Interviewer: A phenylalanine juts from an exposed strand of our target, dihydroneopterin aldolase from Nitrosophilus, with a helix close beside it.

The target's sequence is MKILINDLSFNAIIGVLERERVSPQRVIMDIEIEYDFKENYIDYAEVAKMVKKHIIEEKFKLIETALQSLAEKLKTEYPQIKNLKLTLKKPDILPDCSVGITFIKSYKNF

The starting design, a 64-residue minibinder, is SKELFITITEEDDDDDDDDDDDDDDDGKRITVKLNTPGGEEKTFNNKKAAFAYVRRILRALRLA

Backbone model:
């Protein structure tokens, strides 16, 4: 079973620059979850809500830390997850360039 | 406009049951790739080193 949540857009405090610490910026996330359907169904609406809430509330400084933390939270909530691909983009951080990180992790679930 | 991406791929060596008794001290294998032309792929044996490299890239991008 695979869940795709694309273009999840919201405002968050994220980054190390002084202006980033005080002003929310637009972020765009893509989320891909592959899981073993034999366990339990994963509700994509609950995933989207959890992901937004986590990023907004934690106010991470580093994208890679945010994605690592989010992967841990998702795996804890949904032990049936086999593969995660998480992308977070800052489309407005540079004048002519969108910058992002993709974090990919596989789990040995048997 | 352009998109600059860094891809971090983590292979998890959590000792979840493989009886291979020689892999625990290496921790994880992490691959970091920058998507630019000529961008290199680097592999690290611990998350701290990989994330330090990612932070160095991100700082350079924000200064450009």
């Amino acid at each position: 079973m695979k869940i795709l949540i694309n273009d999840l857009s919201f405002n968050a405090i994220i980054g190390v620059l002084e202006r980033e610490r005080v002003s929310p910026q637009r972020v765009i996330m893509d989320i891909e979850i592959e899981y073993d359907f034999k366990e339990n169904y994963i509700d994509y609406a609950e995933v989207a809500k959890m992901v937004k809430k986590h990023i907004i509330e934690e106010k991470f400084k580093l994208i890679e830390t945010a994605l690592q933390s989010l992967a841990e939270k998702l795996k804890t909530e949904y032990p049936q997850i086999k593969n995660l691909k998480l992308t977070l983009k800052k489309p407005d951080i540079l004048p002519d360039c969108s910058v992002g990180i993709t974090f990919i992790k596989s789990y040995k679930n048997f | 406009s352009k998109e600059l991406f860094i891809t971090i791929t983590e292979e998890d060596d959590d000792d979840d049951d493989d009886d291979d008794d020689d892999d625990d001290d290496d921790g994880k294998r992490i691959t970091v790739k920058l998507n630019t032309p000529g961008g290199e792929e680097k592999t690290f044996n611990n998350k701290k080193a990989a994330f330090a490299y990612v932070r160095r890239i991100l700082r350079a991008l924000r200064l450009a």

How do they meet around that residue?

Designer: It is the target's F103. The binder's first strand pairs with the target's through backbone hydrogen bonds running from D96 to I104. Binder I8 and E10 lie against F103, and E10 forms a salt bridge with target K105. The binder's helix rests on the target's L62, E64 and Q68. Every structure and binding effect here comes from computation, with nothing measured. Each step is compared with the parent, the best design so far.

Interviewer: What does R62G do, in the loop after the binder's helix?

Designer: It is predicted to improve binding, and becomes the parent. The arginine has no stable contact with the target, and the glycine only grazes target L17. That explains little, though a smaller, more flexible residue may help the loop settle.

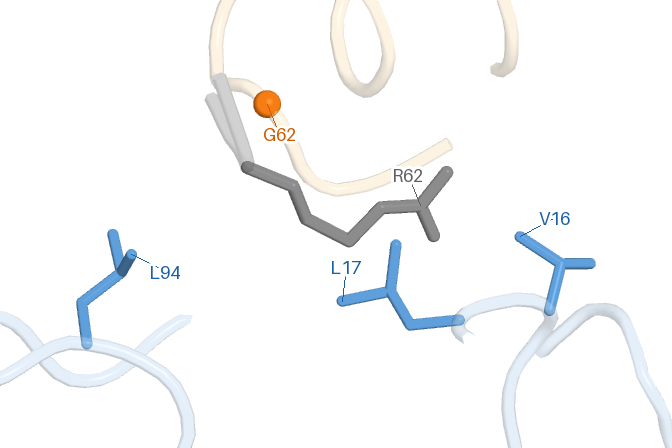
R62G near target V16, L17 and L94, with the old side chain gray, the new residue orange and the target's residues blue. The close-ups each come from a single predicted structure, whose polar contacts are dashed; the text follows the consensus of the predictions, so the two can differ.

Interviewer: And L4N/T9Y, both in the pairing strand?

Designer: Predicted affinity is far lower. In the parent, L4 makes backbone hydrogen bonds with target S98 and G100, and T9 touches I104. The variant cannot be placed reliably on the target. Asparagine favors strands less than leucine does, which might weaken the pairing, but the bulky tyrosine could also be responsible.

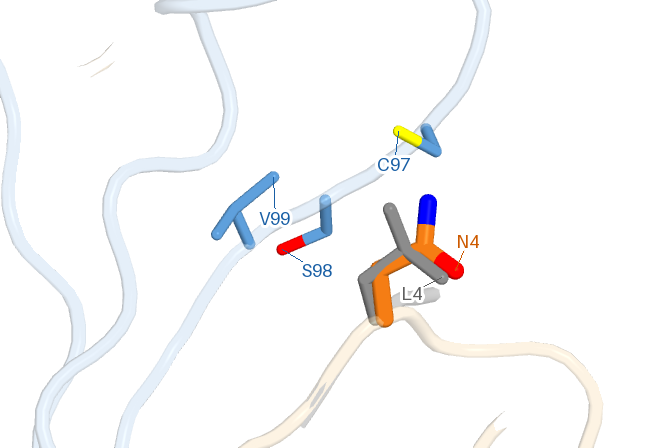
L4N beside target C97, S98 and V99.

Interviewer: How about D12P, at that strand's far end?

Designer: Predicted affinity is essentially unchanged. The aspartate lies against target K108, while proline leans on S106 instead. One peripheral contact replaces another, and the parent stays.

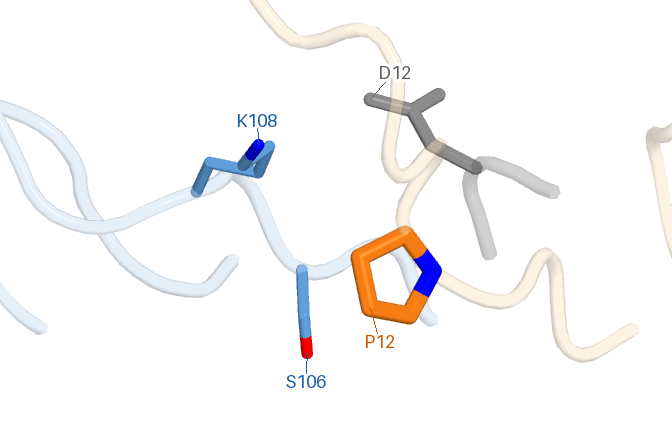
D12P with target S106 and K108.

Interviewer: E3S/E10D shortens two side chains on the strand. What happens?

Designer: It underperforms in silico. Serine still brushes target S98 but loses the glutamate's faint touch on C97. D10 keeps the F103 contact and K105 salt bridge, and adds a backbone hydrogen bond with S106. Binder K28 also stops sitting near the like-charged K105. These contacts don't account for the decline, and neither swap can be singled out.

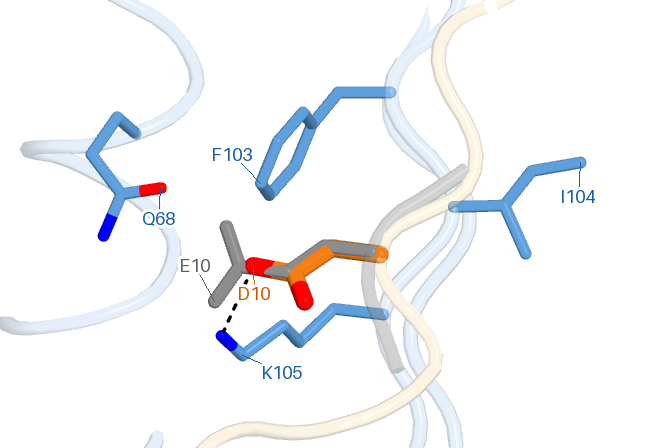
E10D among target Q68, F103, I104 and K105.

Interviewer: And reversing both charges, with E3K/E10K?

Designer: That is predicted to bind much worse, with no dependable bound structure. E3 only skims the target, but E10 pairs with its K105. A lysine there would replace attraction with repulsion, a plausible cause, although the two swaps arrive together.

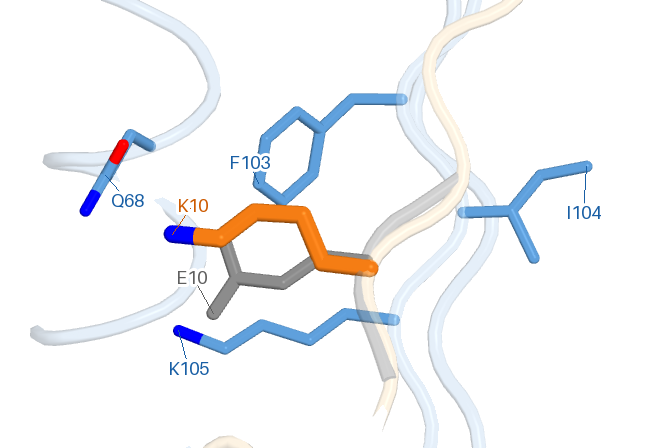
E10K with target Q68, F103, I104 and K105.

Interviewer: What about T9I/F51N, one in the strand and one in the helix?

Designer: It performs about like the parent in silico, and is not kept. Isoleucine touches target I104 just as threonine does. The F51 ring rests against target E64 and Q68, which asparagine hardly reaches, and binder K47 loses Q68 too. Either those contacts are dispensable here or the isoleucine offsets their loss.

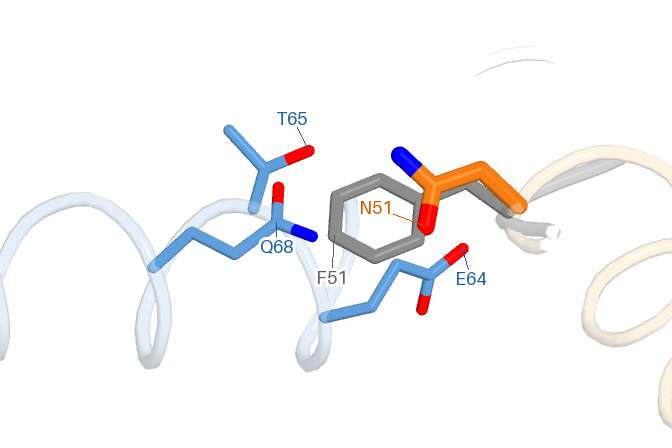
F51N facing target E64, T65 and Q68.

Interviewer: Does T7V/D12E change anything?

Designer: Predicted binding holds about level. Valine, shaped like threonine but without its hydroxyl, keeps target T102 and loses I104. The longer glutamate at 12 has only a glancing contact with K108. Both positions seem to have some latitude, and the parent remains.

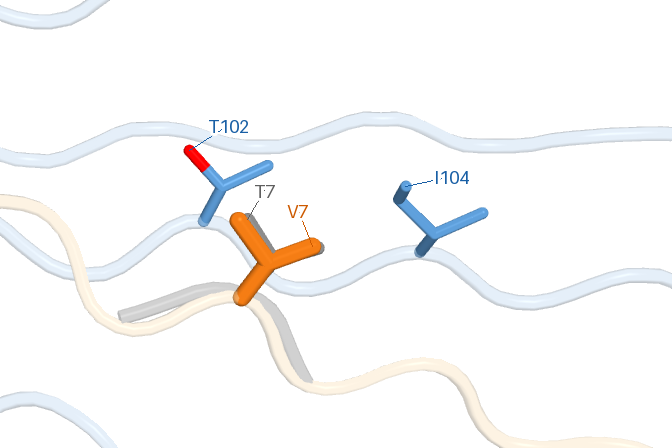
T7V next to target T102 and I104.

Interviewer: What does L4W do by itself?

Designer: It is predicted to impair binding. The backbone bonds to target S98 and G100 survive, and the tryptophan adds contact with C97. The contacts alone don't explain the loss. Perhaps the large ring fits awkwardly where leucine sits comfortably.

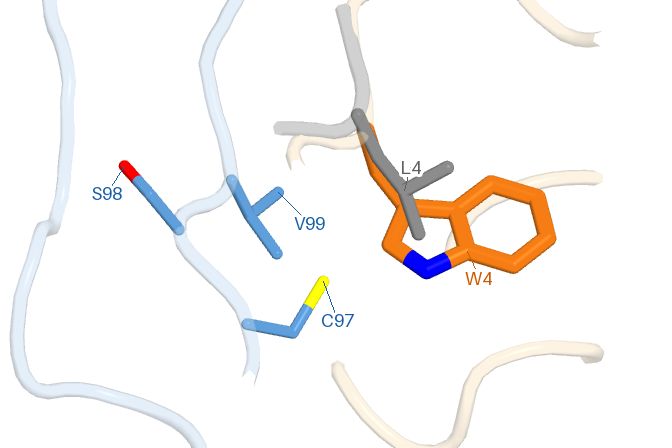
L4W alongside target C97, S98 and V99.

Interviewer: And L58K, in the binder's helix?

Designer: Predicted affinity is lower. Leucine lightly touches the target's E64, V99 and I101. Lysine forms a salt bridge with E64, but the two nonpolar contacts go, and binder R55 loses target L62. My inference is that a partly greasy spot suits a charge poorly, even with an acid in reach.

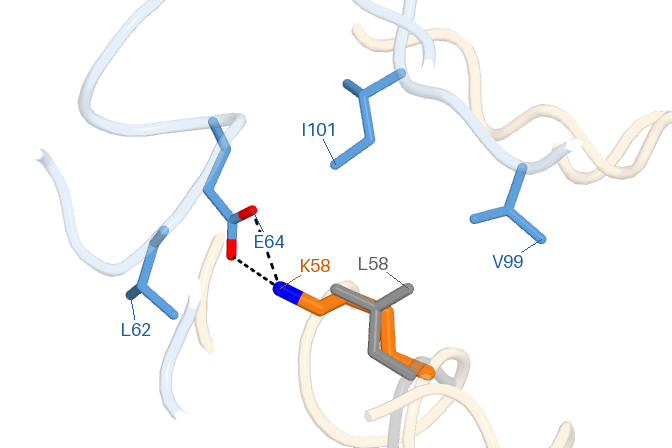
L58K among target L62, E64, V99 and I101.

Interviewer: What comes of N45R, in the loop before the helix?

Designer: There is no appreciable change in predicted affinity. Neither residue makes a lasting contact with the target, so the added charge has no evident partner. The swap is dropped.

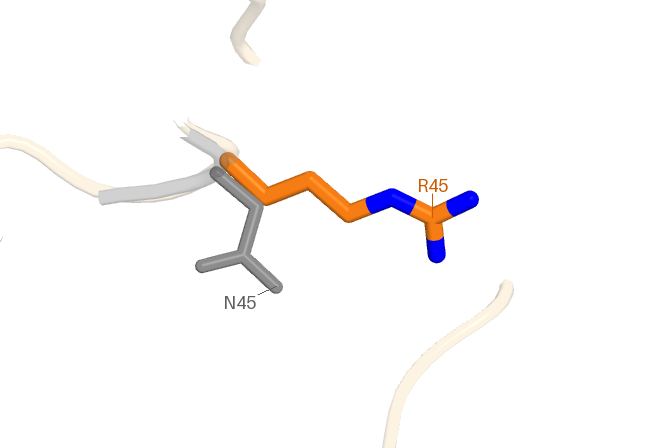
N45R, with no target residue close enough to be drawn.

Interviewer: And K2N, where the strand begins?

Designer: It is predicted to bind about as well as the parent, which stays. Asparagine loses the lysine's contact with target C97 but keeps the backbone hydrogen bond to S98. The backbone appears to do the work here.

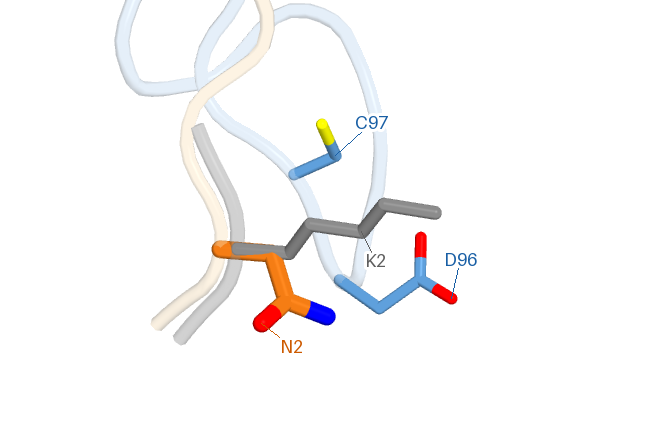
K2N near target D96 and C97.

Interviewer: How does D14P fare, in the acidic loop?

Designer: It roughly ties in silico and isn't retained. The aspartate only skims target K108 in this parent, so little is given up when proline makes no regular contact.

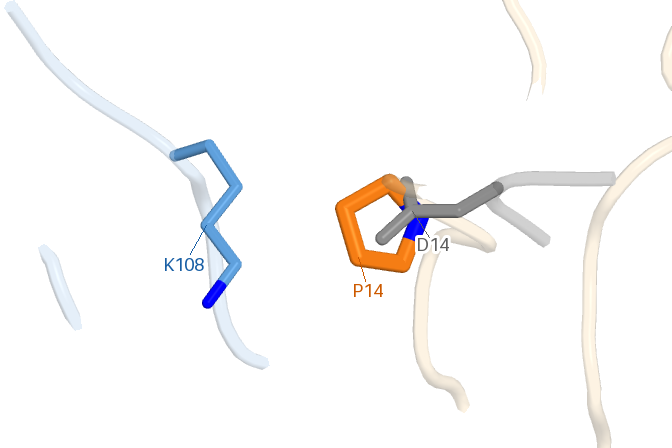
D14P with target K108.

Interviewer: What about T9I/L58M?

Designer: It outperforms the parent in silico, and both swaps carry forward. I9 still meets target I104, while methionine turns the leucine's light touches into firmer packing against V99. A flexible, uncharged side chain may fit this nonpolar patch, which would agree with the lysine result. Isoleucine also suits a strand and a greasy neighbor, however, and neither swap is tested alone.

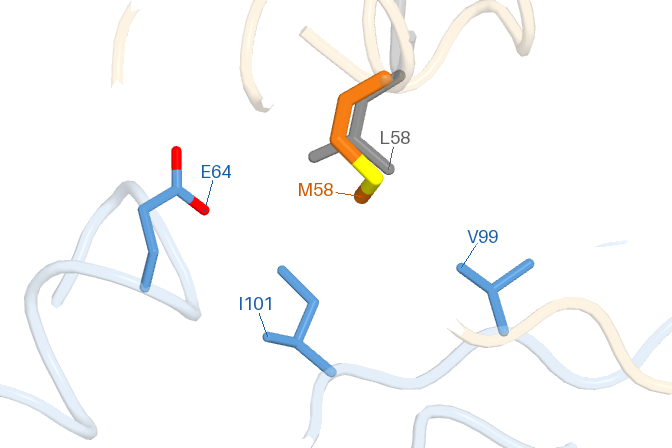
L58M facing target E64, V99 and I101.

Interviewer: Does D12P behave differently on this parent?

Designer: Predicted affinity again stays about the same. Where aspartate grazes target K108, proline nestles against both S106 and K108, and binder K47 no longer sits close to the like-charged K105. Those apparent gains don't earn it a place.

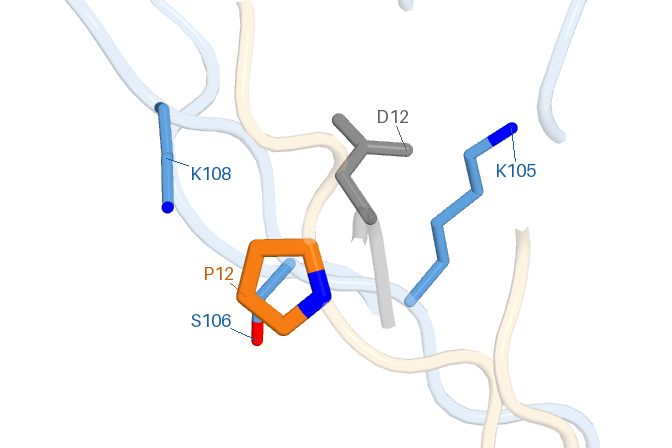
D12P beside target K105, S106 and K108.

Interviewer: And L34P/K47R, in the binder's second strand and its helix?

Designer: Predicted affinity is higher, making this the new parent. Position 34 has no persistent target contact before or after. Arginine keeps the lysine's contact with target Q68, without the close approach to K105. Binder D12 gains a salt bridge to K105, while F5 loses target K89. A better charge arrangement around K105 could explain the gain, but the proline may contribute indirectly.

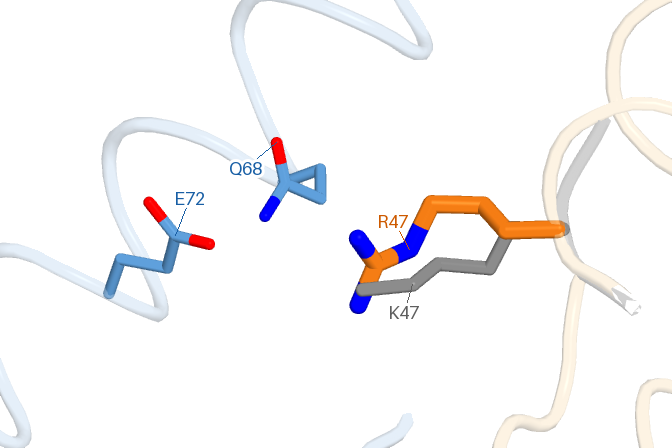
K47R with target Q68 and E72.

Interviewer: What happens with both prolines together, D12P/D14P?

Designer: The pair is predicted to leave binding much as it is, so the aspartates stay. In this parent, D12 and D14 form salt bridges with target K105 and K108. Both vanish, while P12 touches S106 and K108, and binder E10 gains a backbone bond to S106. Binder R47 replaces K28 as the positive charge near K105. These edge salt bridges seem replaceable.

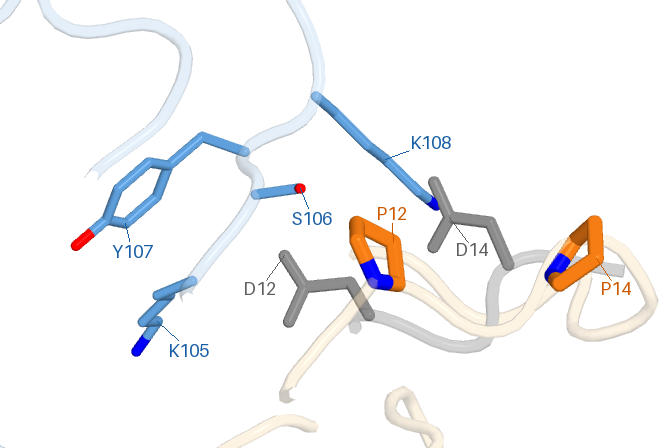
D12P/D14P along target K105, S106, Y107 and K108.

Interviewer: How about E3A/F51I?

Designer: It is predicted to bind worse. Position 3 makes only faint contacts either way. F51 now spans target E64, Q68 and F103, whereas isoleucine reaches just E64. Binder F5 regains K89, and R47 bridges to E72 but also nears K105. Losing the ring may matter, though the alanine isn't cleared, and the earlier step containing F51N shows no net cost on a different parent.

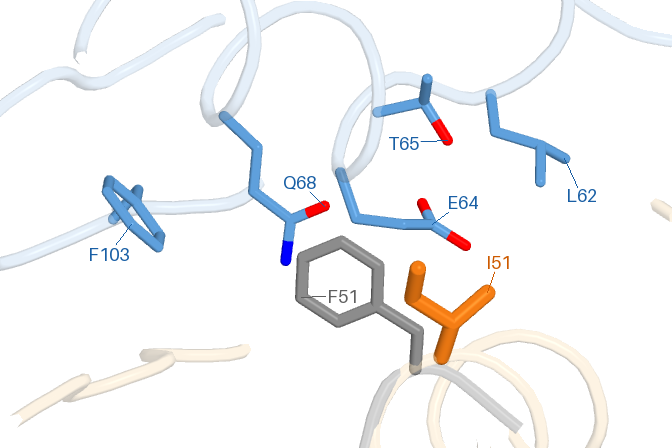
F51I opposite target L62, E64, T65, Q68 and F103.

Interviewer: And S1K/I6L, at the binder's tip and in its pairing strand?

Designer: Together they underperform in silico. Lysine reaches target C97, where serine has no consistent partner. Leucine keeps the backbone bonds to G100 and T102 and adds contact with I101, while binder T7 picks up I104. Added contacts offer no explanation for a loss. Isoleucine, branched near the backbone, may hold the strand better, but the lysine could be involved.

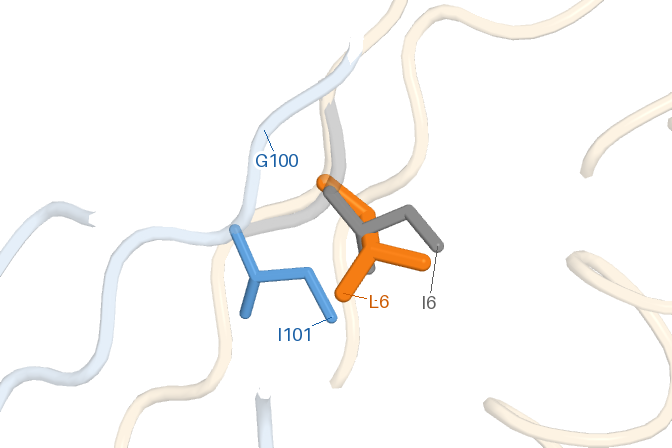
I6L against target G100 and I101.

Interviewer: What does I6L/F51V give?

Designer: It is predicted to impair binding severely. Leucine again keeps the backbone bonds and touches target I101. Valine retains E64 but loses Q68 and F103. Binder F5, T7 and R47 gain contacts with K89, I104 and E72 respectively, without rescuing it. The strand swap and the smaller helix residue may compound each other, though their shares are unknown.

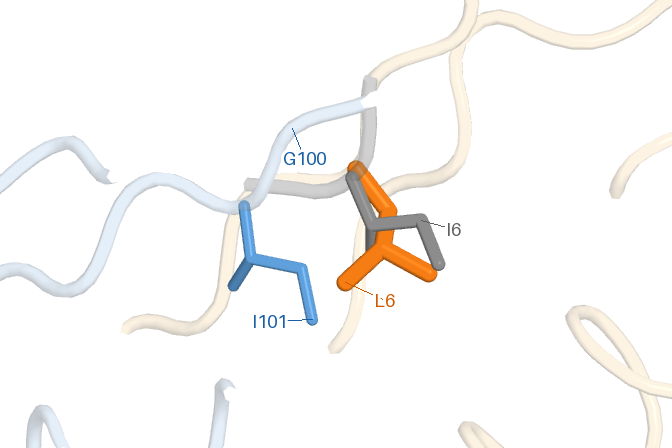
I6L with target G100 and I101.

Interviewer: Which design comes out best overall?

Designer: The one carrying T9I/L34P/K47R/L58M/R62G. It is predicted to bind far better than the starting design, and its interface is modelled with confidence.

Its sequence is SKELFITIIEEDDDDDDDDDDDDDDDGKRITVKPNTPGGEEKTFNNRKAAFAYVRRIMRALGLA

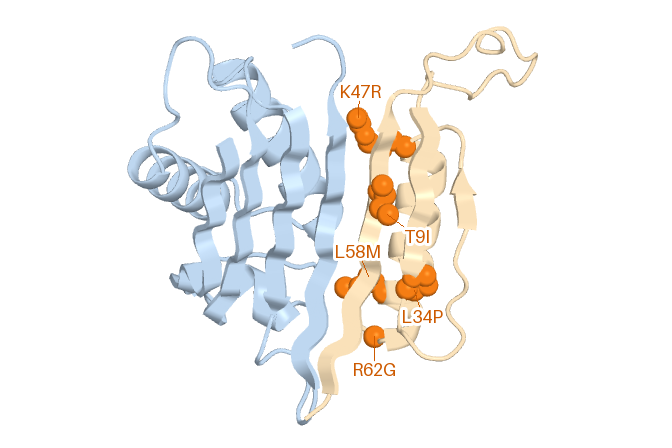
The final complex, with the target pale blue, the binder pale orange and the side chains that differ from the start as orange spheres.

Interviewer: So what does this target want from a binder?

Designer: The predictions favor a strand whose backbone, at binder positions 2, 4, 6, 8 and 10, pairs with target S98, G100, T102 and I104. They favor leucine at 4 and isoleucine at 6, with I8 covering target I101 and F103, I9 against I104, and glutamate at 10 facing K105.

On the helix side, the favored design has arginine at 47 beside target Q68, phenylalanine at 51 across E64, Q68 and F103, and methionine at 58 on V99. Glycine is preferred to arginine at binder position 62. Many of these preferences rest on paired swaps and remain tentative. Positions 2, 12, 14 and 45 tolerate the changes tried.

The predictions argue against tryptophan at 4 and lysine at 58. Less certainly, they disfavor asparagine at 4, tyrosine at 9, leucine at 6, lysine or aspartate at 10, and isoleucine or valine at 51. An extra contact or salt bridge is not enough by itself to raise predicted affinity.